The target was a 143-residue portion of a bacterial pyruvate synthase, an enzyme that interconverts pyruvate and acetyl-CoA. The site combined an exposed β-strand edge with an adjoining helix and nearby loops.

Target sequence: MSYGNVYVAQVSMGADKNQLLKAVIEAENYPGPSLIIAYAPCISHGLKEGMGRSVANEAQAVACGYWHLYRFNPMLKEGGKNPFSLDSKEPTASFRDFIMGQVRYAAIAKQFPDVAEELFNMTEQNAKERYKSYQRLVENKID

Starting binder, a 70-residue minibinder: DKELRRALEIISAMEELVKNPKSSETREIRLKGGIRYTLIKQKKGLILEIPKDGDNPILNPYFPYDNFLQ

Modelled complex:
Amino acid sequence: MSYGNVYVAQVSMGADKNQLLKAVIEAENYPGPSLIIAYAPCISHGLKEGMGRSVANEAQAVACGYWHLYRFNPMLKEGGKNPFSLDSKEPTASFRDFIMGQVRYAAIAKQFPDVAEELFNMTEQNAKERYKSYQRLVENKID
Amino acid sequence: DKELRRALEIISAMEELVKNPKSSETREIRLKGGIRYTLIKQKKGLILEIPKDGDNPILNPYFPYDNFLQ
């Protein structure tokens, strides 16, 4: 994690509203600058239908490991605690089902069938490695 | 109680930005007491920046979040 003295949180507008609230409260109370990265894939569409589908899409993104939820609070290091908190659980939903529901990935499978399988395998593996890297941050001792 | 109300006001501003189809740019949000927050709309989400007095802007090449939500 290369954030230094900045509070950083990765959140979703709809997947875990309690984690979103906690992150905003912590960021506001943090004595330095704060950055919150919020997933909300229907942000460019109209109100009603987009927001309803956005919540379900956000929940699936987290459940399959496409998106992860975490908080990084540098002030915890001053108290001898690990500054990293992983708020999303180990993914158990199908990553493939999630990305095939997105127009961009479905278009790749149709337009480039010869390479699509390898590309999707790499994408899924990268997401798994990213989650493993977050797990290592949780397990590392902070002096 | 003030802490919770302020957080809910920030979240409400984030939700308003998500719902507004014409909102495609950076916005500064001013809350009670003159505190400022920057909301940056992205294709797949948004970025909330909360600077503090005396701090440099957070929009820094160390944070490639513009590509993260693209």

All structures and outcomes here came from computational prediction, and none was measured experimentally.

At the start, the binder's first helix lay against target L20, L21, V24, I25 and E28. Its third strand paired with target S34, I36 and A38, and its tail covered target L35, I37 and W67. Each step introduced substitutions into the best binder so far, the template, and was compared with it.

Step 1 was V18A+K43E. Helix residue V18 had rested on target A40 and I43, while loop residue K43 had grazed target P41 and I43. Computed binding went up, and this became the template. A18 only brushed target A40, and E43 formed a backbone hydrogen bond with target C42. A smaller residue at 18 may have let the loop settle, though the two effects were not separated.

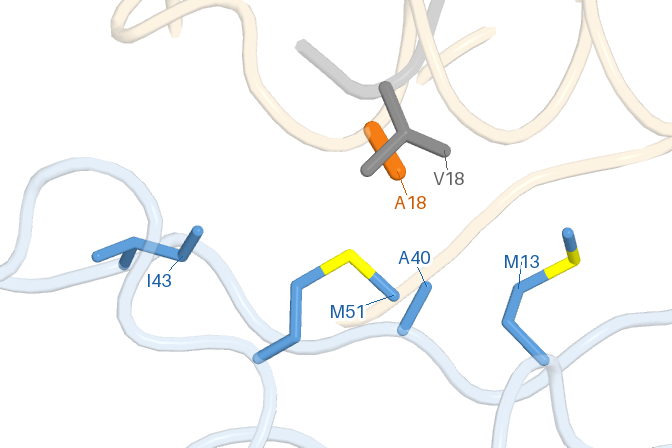
V18A near target M13, A40, I43 and M51, with the old side chain gray, the new one orange and target residues blue. The close-ups each come from a single predicted structure, whose polar contacts are dashed; the discussion ignores those that don't recur across predictions.

Step 2, K41R+P51L, changed a second-strand residue and a loop residue, neither in steady contact with the target. Predicted binding stayed about level, and the template was kept. R41 hydrogen-bonded to the target A40 backbone and L51 reached target P33, but helix contacts lost at target V24, E28 and M13 may have offset these gains.

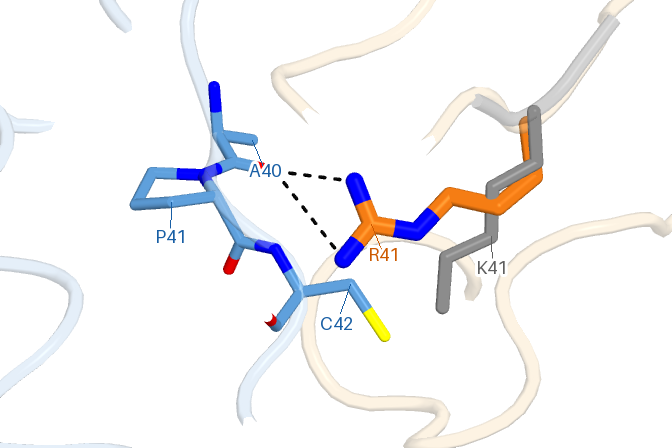
K41R beside target A40, P41 and C42.

In step 3, E43K+L46F+Y62P, E43 had made a backbone bond to target C42 and strand residue L46 one to target A38; Y62 had no stable partner. The set was predicted to diminish binding sharply and was dropped. F46 reached target A40 and I43, but the C42 bond vanished and the start of the binder helix left target L21, I25 and N29. The bulky ring may have tilted the binder.

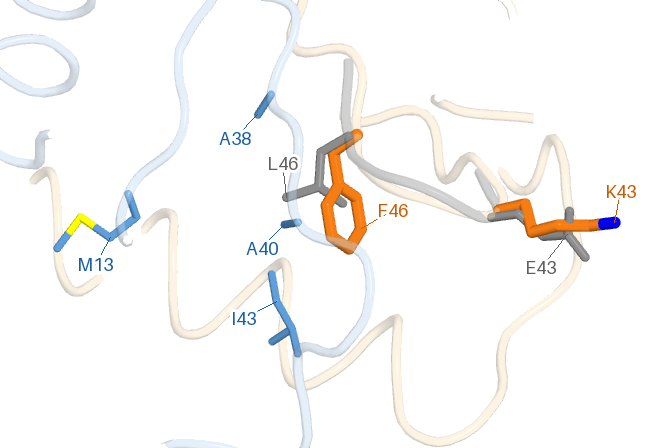
L46F and E43K with target M13, A38, A40 and I43.

Step 4 introduced R6Y+K52P+F68M. R6 had formed a salt bridge with target E28, K52 had lain along target P31 to P33, and F68 had covered target I37, A38 and W67. Computed binding fell steeply, so the template stood. No reliable complex emerged to explain this, although tyrosine could not have preserved the salt bridge.

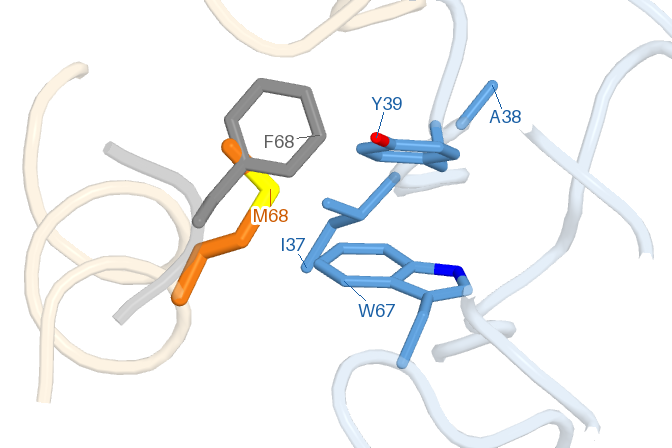
F68M, overlaid on the template's pose, near target I37, A38, Y39 and W67.

Step 5 tested E43I+G45L+I58Y. Besides the E43 bond to target C42, this involved G45, which skimmed target A38 to A40, and I58, which sat on target P33 to L35. The combination was predicted to be very harmful and was discarded. Its placement was uncertain, leaving crowding by the larger residues as only a guess.

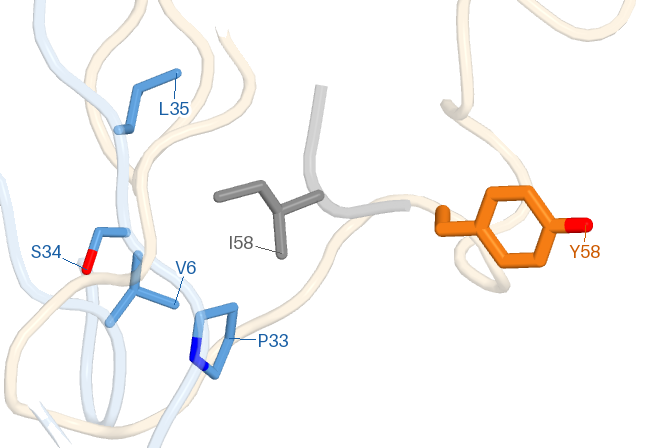
I58Y, superimposed on the template's pose, with target V6, P33, S34 and L35.

Step 6, I58L+F63A, altered two loop residues that shared target L35, with I58 also touching target P33 and S34, and F63 target Y3. It was predicted to be harmless but no advance, and was not adopted. L58 retained only target L35 and A63 had no steady contact, suggesting that the lost packing was dispensable.

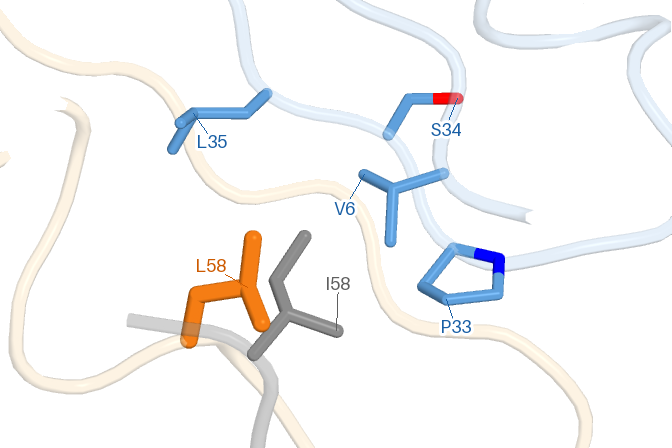
I58L next to target V6, P33, S34 and L35.

Step 7 combined E15D+F68R. Helix residue E15 had touched target M13 and formed a salt bridge with target K17; F68 had lain over target I37, A38 and W67. Computed binding hardly moved, and the template remained. D15 lost the bridge, while R68 stayed on target W67 and bonded to the target Y66 backbone, close to the like-charged target R130. Gains and losses perhaps balanced.

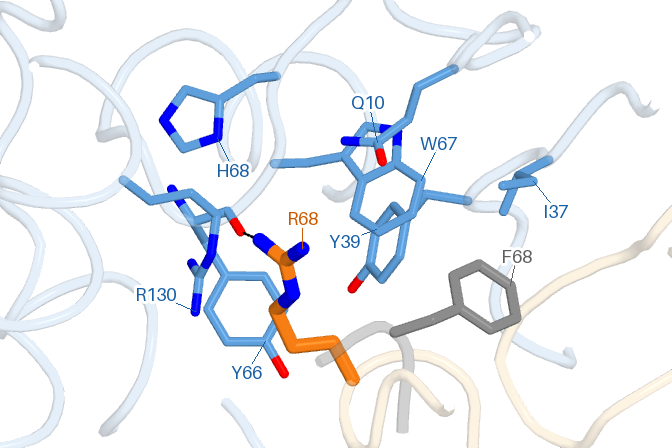
F68R among target I37, Y66, W67 and R130.

In step 8, L59M+Q70V, L59 had contacted target L35, and the terminal Q70 had made a hydrogen bond involving backbone with target Y66. Computed binding went down, and the pair was set aside. M59 had no steady partner and V70 merely grazed target Y66 and R104, so either loss could have mattered.

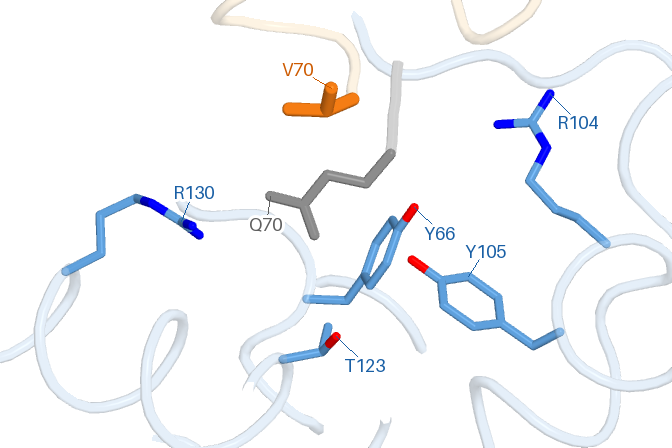
Q70V near target Y66, R104 and R130.

Step 9 was A18D+I50P+Q70F. A18 had brushed target A40, I50 had touched target A27 and paired with the target S34 backbone, and Q70 had bonded to target Y66. Predicted binding dropped greatly, and nothing was carried forward. The binder could not be placed with confidence. Proline lacks an amide hydrogen and plausibly broke the strand pairing, but it was not tested alone.

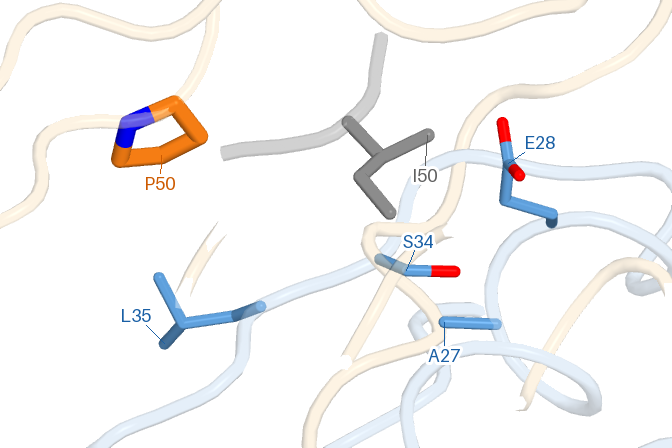
I50P, laid onto the template's pose, beside target A27, E28, S34 and L35.

Step 10, A18P+F68W, replaced the alanine near target A40 and the ring on target I37, A38 and W67. The pair was predicted to be severely harmful and was rejected. No dependable pose resulted. Since position 68 had tolerated arginine, a proline distorting the helix was the likelier cause, though tryptophan's bulk remained possible.

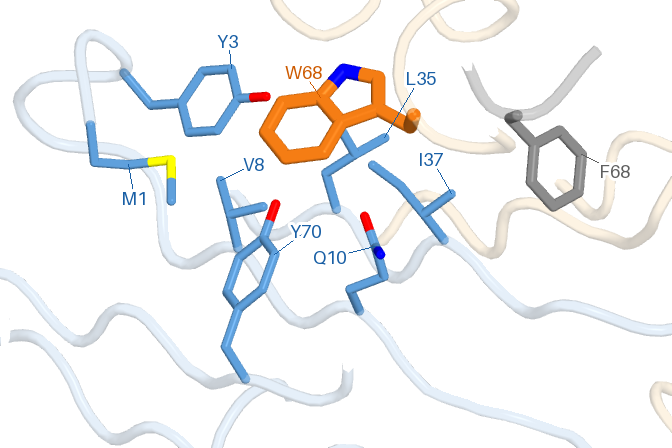
F68W, placed on the template's pose, with target Y3, V8, L35 and I37.

Step 11 made E3R+K44G+G45K. E3 had touched target I25 and hydrogen-bonded to target N29, K44 had bonded to the target A40 backbone and to target Y66, and G45 had skimmed target A38 to A40. The set was predicted to boost binding and became the template. G44 kept the A40 bond, R3 and K45 made only light contacts, and binder M14 shifted from target M13 to L20. Glycine may have eased the turn into the strand, but the contacts offered no clear explanation.

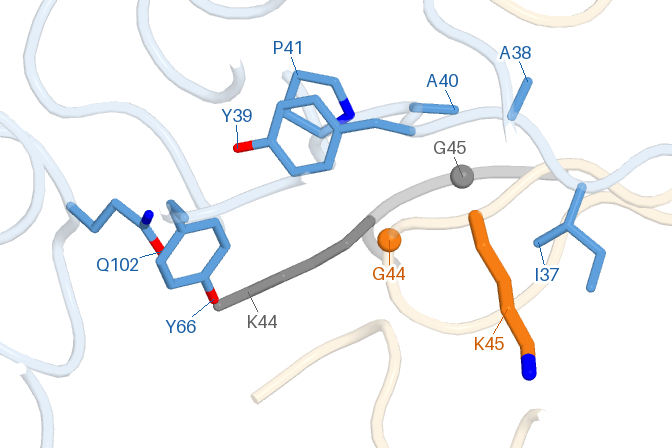
K44G and G45K along target I37 to P41, with target Y66.

In step 12, I10A+P21Y, I10 had rested against target V24 and P21 had just reached target S44. Computed binding declined, leaving the template in place. Y21 gained a hydrogen bond involving backbone with target S44, but A10 lost V24, probably leaving a gap in the hydrophobic helix face.

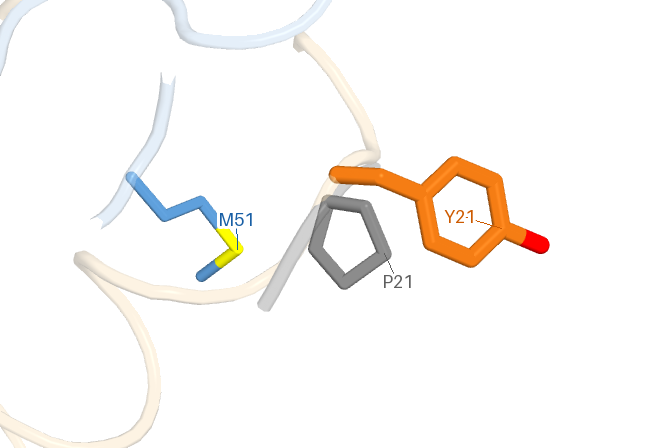
P21Y near target M51.

Step 13 was S23G+E49Q+Q70R. S23 had lain loosely by target C42 and H45, E49 against target L35, and Q70 at the edge of target R130. The changes were predicted to be neutral and were not retained. G23 still grazed target C42, and R70 sat near the like charge of target R130. Q49 kept target L35, suggesting that this contact needed no charge.

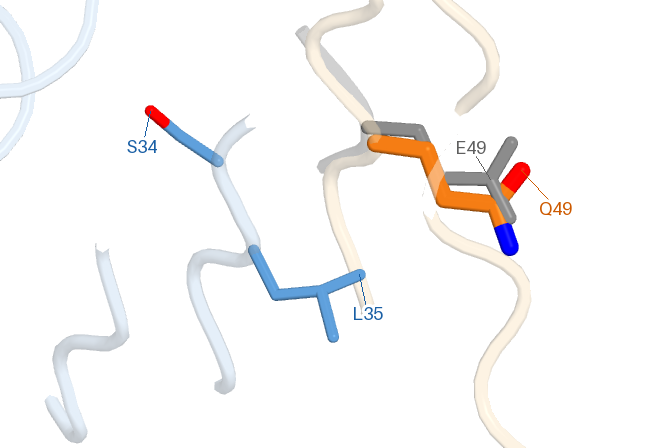
E49Q beside target S34 and L35.

Step 14, L46Y+L59F, replaced the leucine paired with the target A38 backbone and the leucine on target L35. Computed binding went far down, and the variant was abandoned. Y46 kept the pairing and reached target A40, but F59 lost target L35 and the binder helix lost target L20 and V24. As in step 3, a ring at 46 accompanied a loosened helix, hinting at too little room.

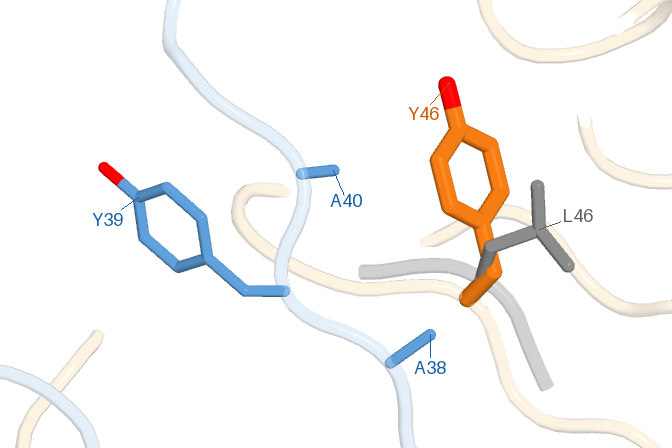
L46Y against target A38, Y39 and A40.

Step 15 paired R6I+A18L. R6 had held the salt bridge to target E28, and A18 had lightly touched target M13 and I43. This was predicted to diminish binding greatly, so the template was unchanged. I6 scarcely reached target E28, L18 pressed on target M13 and A40, and binder I11 left target V24. Both the missing bridge and a wedging leucine were plausible causes.

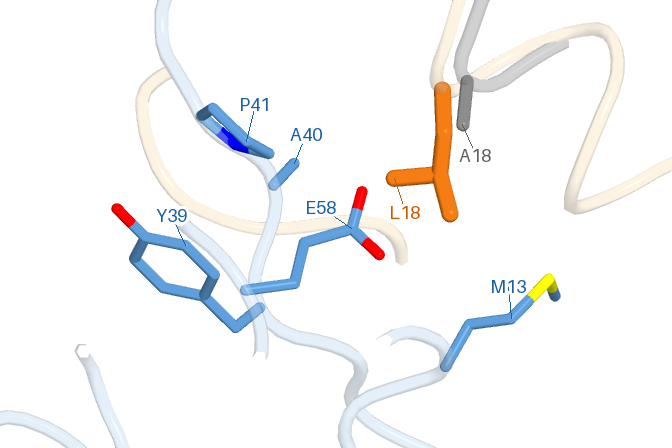
A18L among target M13, Y39, A40 and P41.

In step 16, M14I+F63Y+Q70E, M14 had contacted target L20, F63 target V8, and Q70, faintly, target R130. Predicted binding was much weaker, and the set was dropped. E70 gained a salt bridge with target R130, but I14 lost target L20, Y63 had no steady partner and binder I11 left target V24. Branched isoleucine may have lacked methionine's reach.

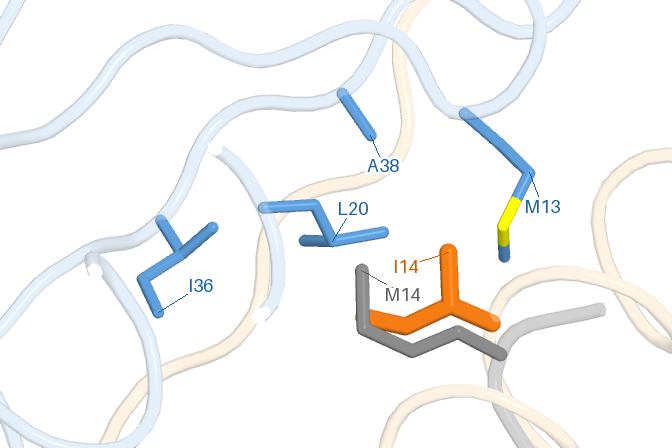
M14I with target M13, L20, I36 and A38.

Step 17 introduced E15D+Q70I. E15 had touched target M13 and paired with target K17, while Q70 had grazed target R130. The pair was predicted to be helpful and became the template. D15 kept only target M13. The pose shifted, and I70 nestled among target Y70, F72, F84 and Y134, with hydrogen bonds involving backbone to both tyrosines. E15D had been part of a neutral step earlier, so filling this aromatic pocket was the likelier benefit.

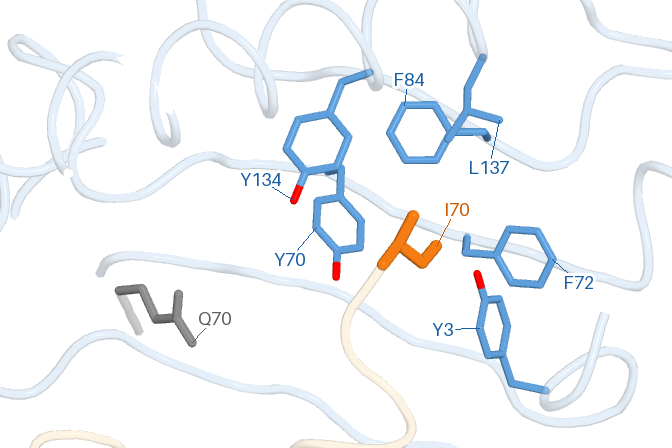
Q70I, with the old binder laid onto the new pose, among target Y70, F72, F84 and Y134.

Step 18 was R3K+I11P. R3 had come to hydrogen-bond with target N29, and I11 had spanned target L20, L21 and V24. Computed binding plunged, and the template was kept. K3 lost the bond and P11 held only target L21. Proline probably both bent the helix and stripped its central packing.

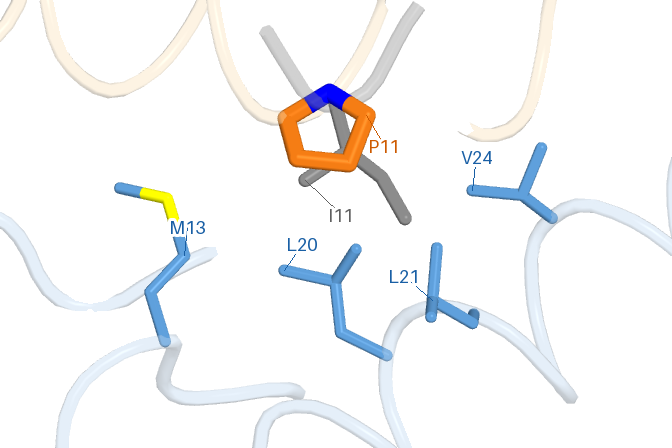
I11P facing target M13, L20, L21 and V24.

Step 19, K19A+I70Q, changed a helix lysine that brushed target I43 and the isoleucine in the target's aromatic pocket. The pair was predicted to diminish binding and was not kept. A19 grazed target R53, while Q70 had no steady contact, supporting the inference that the pocket mattered.

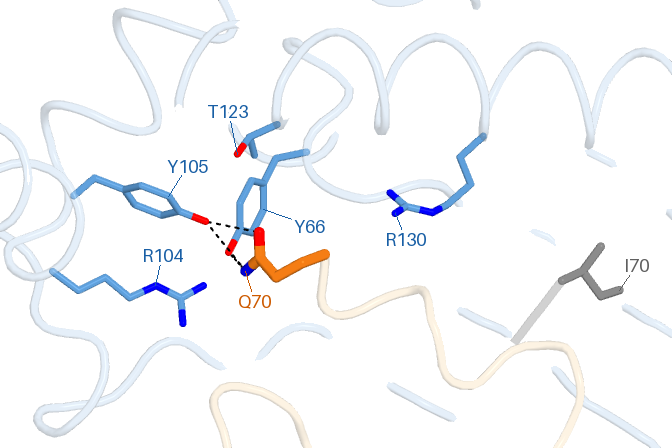
I70Q, with the old binder laid onto the new pose, near target Y66, R104 and R130.

The best design overall was the step 17 template, carrying E3R+E15D+V18A+K43E+K44G+G45K+Q70I. Its computed binding was far above that of the start, and its interface was predicted with confidence.

Final sequence: DKRLRRALEIISAMDELAKNPKSSETREIRLKGGIRYTLIKQEGKLILEIPKDGDNPILNPYFPYDNFLI

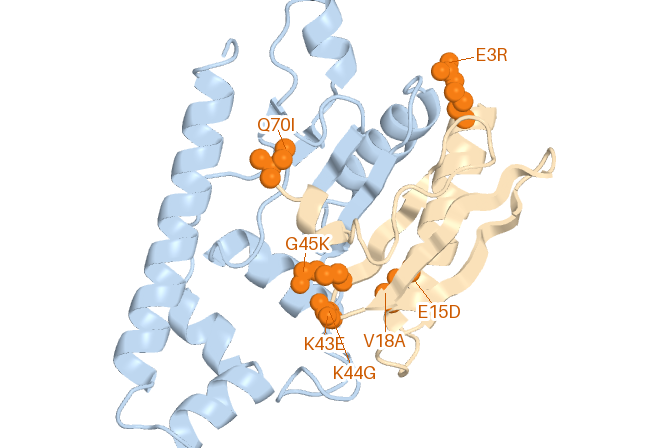
The final complex, with the target pale blue, the binder pale orange and side chains that differ from the start as orange spheres.

Overall, the predictions favored a binder strand whose L46, L48 and I50 paired with target A38, I36 and S34, extended by a backbone bond from G44 to target A40. Beside it, they favored an intact helix with hydrophobic L4, A7, I10, I11 and M14 against target L20, L21, V24 and I25, a positive R6 opposite target E28, and a small residue at binder position 18. In the tail, they favored binder L59 on target L35 and an isoleucine at 70 reaching the pocket of target Y70, F72, F84 and Y134. Binder positions 49, 58, 63 and 68 tolerated some change.

The features to avoid, judged from combined substitutions, were proline in the binder's helix or pairing strand, aromatic rings at 46, bulk at 18, and loss of the R6 salt bridge. New peripheral contacts were not predicted to help when the helix lost its hold on target V24.